Q: What is the target, and where does the binder sit?

A: It is D-3-phosphoglycerate dehydrogenase from Acetobacteraceae, an enzyme of serine biosynthesis. The site consists mostly of loops, mixing exposed backbone with charged and hydrophobic side chains. A 73-residue minibinder covers it mainly with its second and third helices and an acidic tail.

Q: Here is the target sequence: MATKTDILMIDPMPASFNEQLGSPFHLHQFTTLEALGPLSERIEGVTTGGGSGLPRAIMDALPNLKVISVNGVGYDRIDLDECRRRQIRLATAQGMLTEDVADMAMGLMLDTMRGITTSDRFVRAGRWGHETVPNSWTLKGRKLGIAGFGAIGKAVAKRAAAFDMTIAYFSSREQSDTPQYPFYPDLRVLAEWADVLVLCVSGGARSFHMIDREMLEALGPTGFLINVARGSVVDEAALLEALQTGAIRGAGLDVFEQEPRMDEAFWALDNVVLQAHRASSTLETRAAMGRLVFDNLAAFFQGKPLLTPVL

And here is the starting binder: SAVLDWLLKKLSKAKDSPDIRASLRALYMEADRLYSEGKLSKAEMKEFAKEQIAVIDENGLDDLDADDDEANY

Computed backbone of the complex, before any changes:
């Protein structure tokens, strides 16, 4: 019987993922460096999370480490230079979040424009029959600008088309696979055109405060902003002011600049819907991510290409 | 600021990496996390972003921050 490969789990992972592959691995939960003992020489693979990464002290203690599989998309706490020097491969769970994040974007759009959360609170407060809820805004025929047209942006476009919205996008380059949607190389022009601007850009130096006071002014007093990307994409102080003054009509937000902290002035606003960074937090997406973590390990030890390589 | 100085030092190292794309992406993720944690001010984050854009442009990496919309979820 072939010896099973020893895998060190920095964060806990359900044993069921290994079982679904026919149990090719011995899974070991990391506790302390001291507890590793002779195991340190046997570990050939690591699973971890984006927040935990792989501290150099642990990496240095694993002389036979060959592959790291991240249950997440972040790898900022993994020393890539050392991985390259030692020829350690790295994979992430990228590509697993698309459908649920697009669903959240549509949910925030519907909620913001139709007042679902506000009306639910109104009814629960016993005000129905005593006061009236203002009319909301229809989605049909509205101009949807999508900033960032990768997998999530395209999934939003697919959904919004079913709502009979008029769709255009901004991206770093024109996308050849969606000729039905106008491409705007200038985000300001897209924002001026849009009734609703949905943010699906990746986090990066070019997207930092991409939505500033000037861009909010371009979206205008009848516009809605939806953010399922990164909090740092939006100048949050400028957004708060725009919502308070009516410079934009409303917003739906899943992400914030300094989560879980935020300016409490947002809590007093009736024109913003707030989510706690939960767009990818479904049972199904978390299960798919865990499967991919182990599928990458299996691919590596079978001599196959990683499914989602970084290195 | 010691945090900004450290990030800029890592940026200088990353631009000479044979894995420059992965290194720059990892460094931005770290800067964004520090900003989110309140360990990097708005002004410092703007300065870092400006410096990283210069490295991206100098090395012809215009697609580094293209619509890889799952990079930091």
């Amino acid at each position: 019987m072939a010896t099973k490969t020893d895998i060190l789990m920095i964060d806990p992972m359900p044993a069921s993922f290994n079982e679904q592959l026919g149990s090719p691995f011995h899974l070991h939960q990391f506790t302390t460096l001291e507890a590793l003992g002779p195991l340190s020489e046997r570990i050939e693979g690591v699973t971890t999370g984006g927040g935990s990464g792989l501290p150099r002290a642990i990496m240095d203690a694993l002389p036979n480490l060959k592959v790291i599989s991240v249950n997440g998309v972040g790898y900022d706490r993994i020393d890539l230079d050392e991985c390259r020097r030692r020829q350690i491969r790295l994979a992430t769970a990228q590509g697993m979040l698309t459908e649920d994040v697009a669903d959240m974007a549509m949910g925030l759009m519907l909620d913001t424009m139709r007042g679902i959360t506000t009306s639910d609170r109104f009814v629960r407060a016993g005000r129905w029959g005593h006061e009236t809820v203002p009319n909301s805004w229809t989605l049909k025929g509205r101009k949807l600008g999508i900033a960032g047209f990768g997998a999530i942006g395209k999934a939003v476009a697919k959904r919004a088309a079913a709502f009979d919205m008029t769709i255009a996008y901004f991206s770093s380059r024109e996308q050849s696979d969606t000729p039905q949607y106008p491409f705007y190389p200038d985000l300001r022009v897209l924002a001026e055109w849009a009734d609703v601007l949905v943010l699906c850009v990746s986090g990066g130096a070019r997207s930092f405060h991409m939505i500033d006071r000037e861009m909010l002014e371009a979206l205008g007093p009848t516009g809605f902003l939806i953010n399922v990307a990164r909090g740092s994409v939006v100048d949050e102080a400028a957004l708060l002011e725009a919502l308070q003054t009516g410079a934009i009509r409303g917003a739906g937000l899943d992400v914030f600049e300094q989560e879980p902290r935020m300016d409490e002035a947002f809590w007093a606003l009736d024109n913003v819907v707030l989510q706690a960074h939960r767009a990818s937090s479904t049972l199904e997406t978390r299960a798919a991510m865990g499967r991919l973590v182990f599928d990458n390990l299996a691919a590596f030890f079978q001599g196959k290409p990683l499914l989602t390589p970084v290195l | 600021s010691a945090v900004l100085d450290w990030l800029l030092k890592k940026l200088s190292k990353a631009k000479d990496s044979p894995d420059i794309r992965a290194s720059l992406r990892a460094l931005y993720m770290e800067a964004d996390r520090l900003y989110s944690e309140g360990k990097l001010s708005k002004a410092e984050m703007k300065e870092f972003a400006k410096e990283q854009i210069a490295v991206i442009d100098e090395n012809g990496l215009d697609d580094l921050d293209a619509d890889d919309d799952e990079a930091n979820y």

What kind of evidence is there?

A: All structures and binding outcomes here are computed predictions, not measurements.

Q: Round 1 makes binder mutations M29N, I53D and D69L. What happens?

A: The variant ranks worse than the start, which stays the running best. Originally, M29 rests against target G74, Y75 and D76, I53 against target A205 and R206, and D69 hydrogen-bonds to the target backbone from A151 to G153. Making two hydrophobic contacts polar may be costly, but the variant cannot be placed reliably, so the cause is uncertain.

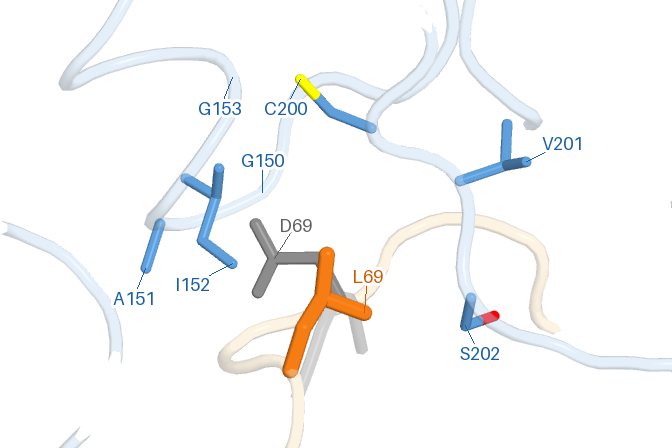
D69L overlaid on the earlier pose near target A151, I152 and G153, with the old side chain gray, the new one orange and target residues blue. Here and below, any dashes link polar atoms that lie close in one sampled model; the text goes by what most predictions agree on, which may be fewer bonds.

Q: What about D69A in round 2?

A: It is predicted to stabilize the complex and becomes the running best. This tail position gives up its hydrogen bonds to the target's A151 stretch, nestles against target C200 and A229, and bonds backbone to backbone with C200. A small, uncharged side chain probably lets the main chain settle there.

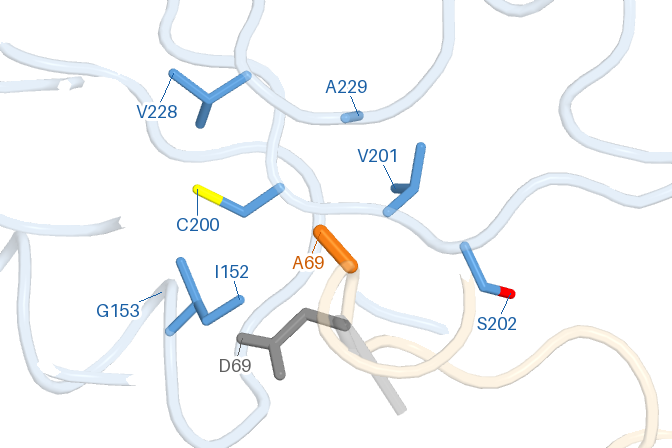
D69A beside target I152, C200 and A229.

Q: With A69 carried forward, how does Y28F do in round 3?

A: The calculation strongly disfavors it. In the binder's second helix, Y28 lies along target G203, G204 and A205 and hydrogen-bonds to the G204 backbone. Phenylalanine keeps that packing and adds target F208, but lacks the hydroxyl, suggesting that the hydrogen bond matters.

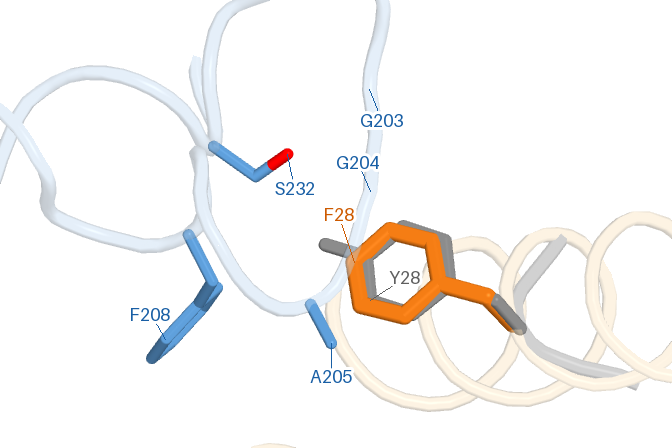
Y28F beside target G203, G204, A205 and F208.

Q: Round 4 combines R33K, D65N and D67S. How does that rank?

A: Far worse than the running best. In the second helix, lysine loses R33's salt bridge to target D76 while staying near the positive target R77. In the tail, N65 leans on target R206, and S67 trades hydrogen bonds with target F149, G150 and S172 for a backbone bond to S202. Either loss could contribute.

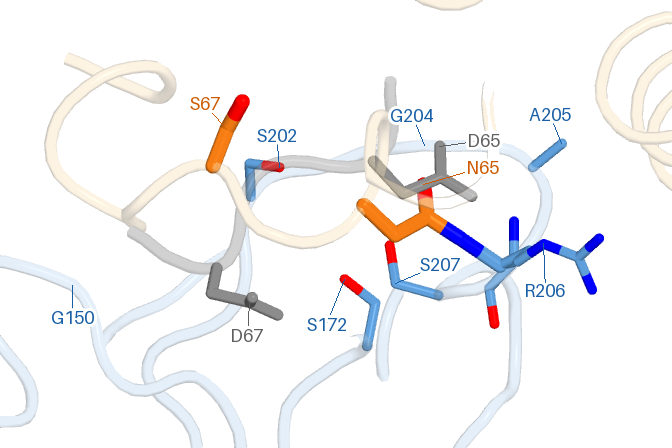
D67S and D65N near target G150, S172, S202 and R206.

Q: And Y28V in round 5?

A: It is predicted to destabilize the complex greatly. Valine still touches target G203 and G204, but loses A205 and the hydrogen bond. Both replacements at this position lack that bond, so tyrosine's reach and hydroxyl seem to suit this glycine loop.

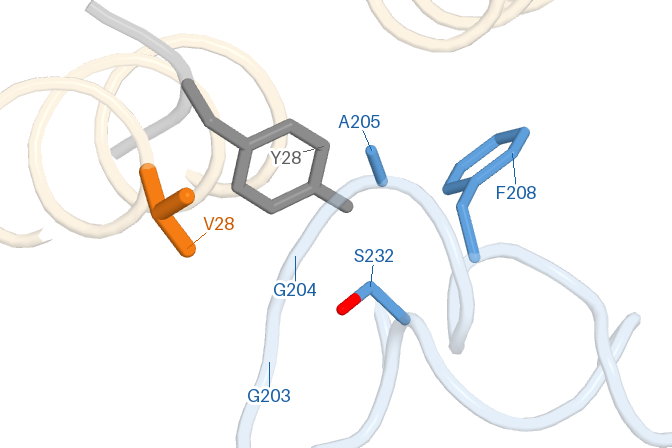
Y28V near target G203, G204 and A205.

Q: What comes of R33I, D57A and A66K in round 6?

A: The set underperforms badly in silico. R33 loses its salt bridge to target D76, and D57, in the third helix, loses its bridge to target R206. K66 only grazes target S202, where A66 makes backbone hydrogen bonds. Lost charge pairing is a plausible cause, though the effects cannot be separated.

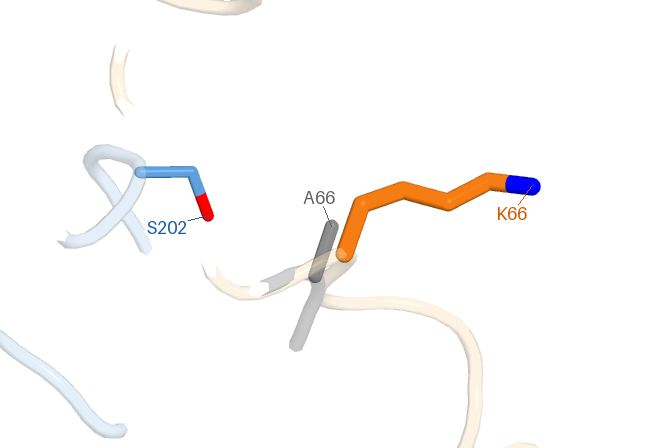
A66K beside target S202.

Q: Round 7 tries Y28F, R33M and E37R. What is the prediction?

A: Together they are predicted to be harmful. F28 again lacks the bond to target G204, M33 touches target R77 without pairing with D76, and R37 merely brushes target R261. The contacts do not explain why the drop is smaller than with Y28F alone.

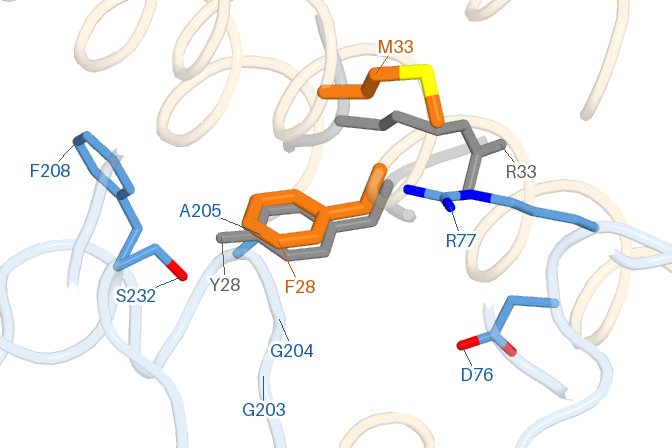
Y28F and R33M with target D76, R77, G204 and F208.

Q: How do D32K, K42F and A69I fare in round 8?

A: They rank far worse. In the running best, binder D32 pairs with target R230, binder K42 pairs with target D235, and A69 fits against target C200 and A229. The variant has no dependable modelled placement, so charge repulsion, a lost salt bridge and crowding are only possible explanations.

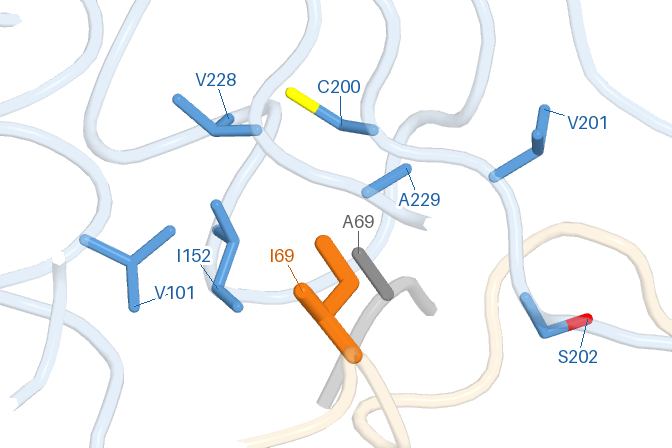
A69I among target I152, C200, V228 and A229.

Q: Round 9 brings W6Y, S23D and A66E. What follows?

A: This variant outperforms the running best in silico and replaces it, carrying all three mutations forward. In the second helix, S23 has no lasting contact, whereas D23 forms a salt bridge with target R84, despite the nearby negative target D81. E66 loses the backbone bonds to target S202, and position 6, in the first helix, makes no stable contact either way. The new bridge may drive the gain, but no variant isolates it.

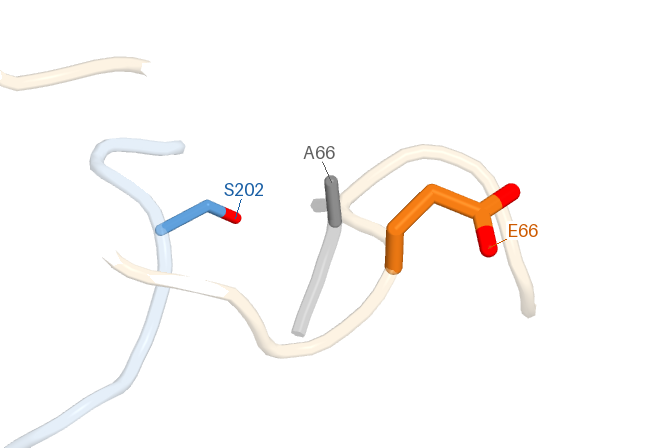
A66E next to target S202.

Q: What do K9E, A22L and Q52H do in round 10?

A: They are predicted to be harmless but no help, so the running best stands. L22, in the second helix, exchanges a backbone hydrogen bond to target Y75 for packing against Y75, L80, V310 and L311. H52 touches target A205 as glutamine does, and position 9 stays off the interface.

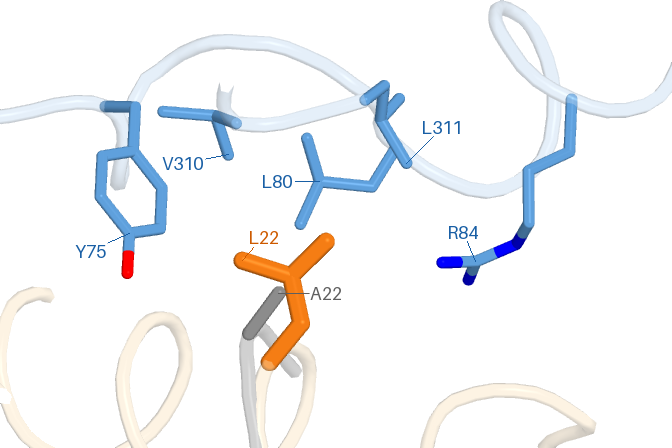
A22L among target Y75, L80, V310 and L311.

Q: And A22L by itself in round 11?

A: It ranks about level with the running best and is not kept. Leucine again meets target Y75, L80 and V310, but the hydrogen bond goes, as does packing by binder P18, D19 and M29 on target R84, L311 and G74, respectively. The gains and losses may cancel.

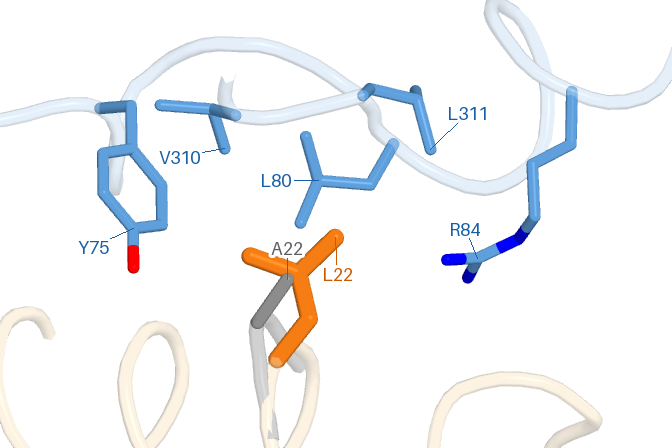
A22L near target Y75, L80 and V310.

Q: Round 12 makes P18Y, D57W and E70N. How does it compare?

A: The calculation disfavors it. Y18 loses proline's contact with target R84, and W57 loses the salt bridge to target R206. In the tail, E70 hydrogen-bonds to the backbone of target G95, whereas N70 only skims target I152. Any of these losses could be responsible.

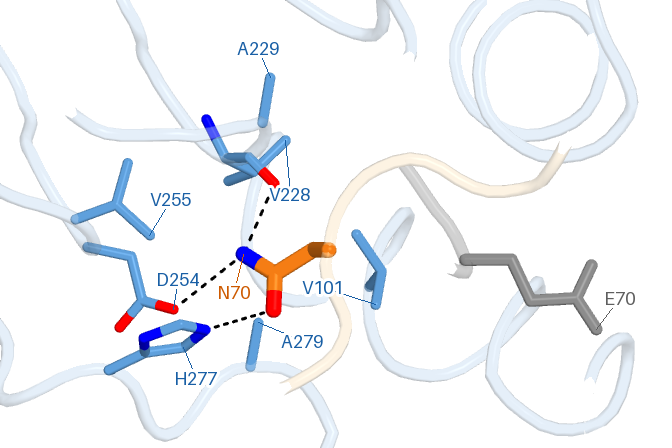
E70N, with the old binder overlaid on the new pose, near target V101, V228, D254 and H277.

Q: What does D19K do in round 13?

A: It is predicted to be very harmful. D19, in the loop before the second helix, forms a salt bridge with target R84 and touches target L311. Lysine lies against R84 without that bridge, and placing like charges together probably explains the drop.

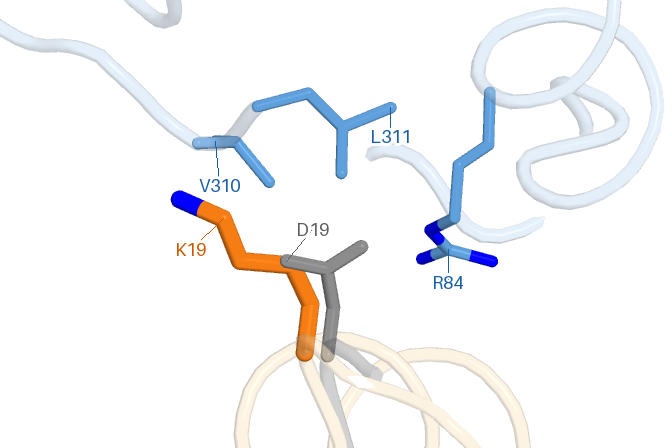
D19K beside target R84, V310 and L311.

Q: How about M29F, N59E and Y73R in round 14?

A: The combination underperforms in silico. The binder's terminal Y73 sits among target L97, V101, H277, A279 and S280, hydrogen-bonding to D254 and the V228 backbone. Arginine pairs with target E259 instead. F29 keeps target D76 but swaps G74 and Y75 for R230, and position 59 holds no contact before or after. Vacating the tyrosine pocket is a likely cost, though it is not tested alone.

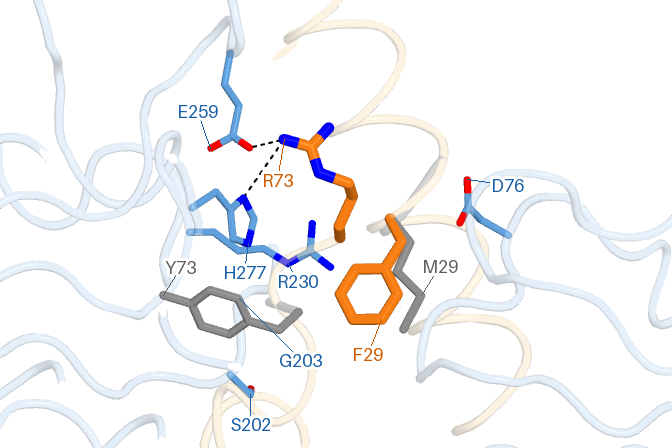
Y73R and M29F, with the old binder overlaid on the new pose, near target D76, R230, E259 and H277.

Q: Which design is best overall?

A: The round 9 design, carrying W6Y, S23D, A66E and D69A. It ranks far better than the start, and its interface is predicted with confidence. Its sequence is: SAVLDYLLKKLSKAKDSPDIRADLRALYMEADRLYSEGKLSKAEMKEFAKEQIAVIDENGLDDLDEDDAEANY

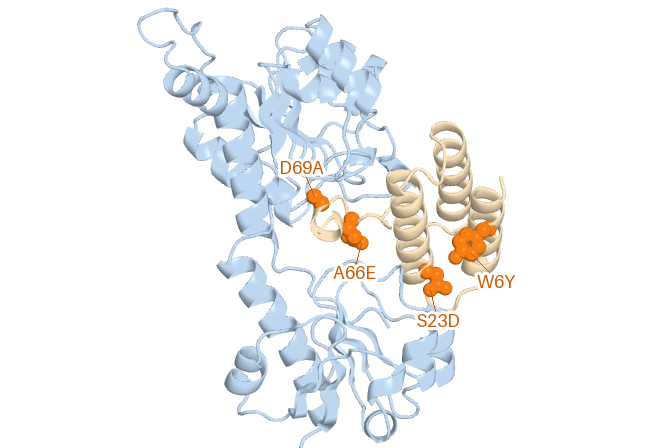
The whole final complex, with the target pale blue, the binder pale orange and the side chains changed from the start as orange spheres.

Q: So what does this target want from a binder?

A: Single mutations give the clearest lessons. The predictions favor tyrosine at binder position 28 to reach the target G204 backbone, aspartate at 19 facing target R84, and a small alanine at 69 against target C200 and A229.

Combined mutations suggest, less firmly, matching the target's charges: binder D23 with target R84, D32 with R230, R33 with D76, K42 with D235 and D57 with R206. They also support keeping hydrophobic M29 and I53 on the binder's helices, and Y73 in its pocket. The predictions argue against removing the Y28 hydroxyl, reversing paired charges and, tentatively, putting bulky hydrophobic residues at 69, while extra hydrophobic bulk at 22 brings no computed gain.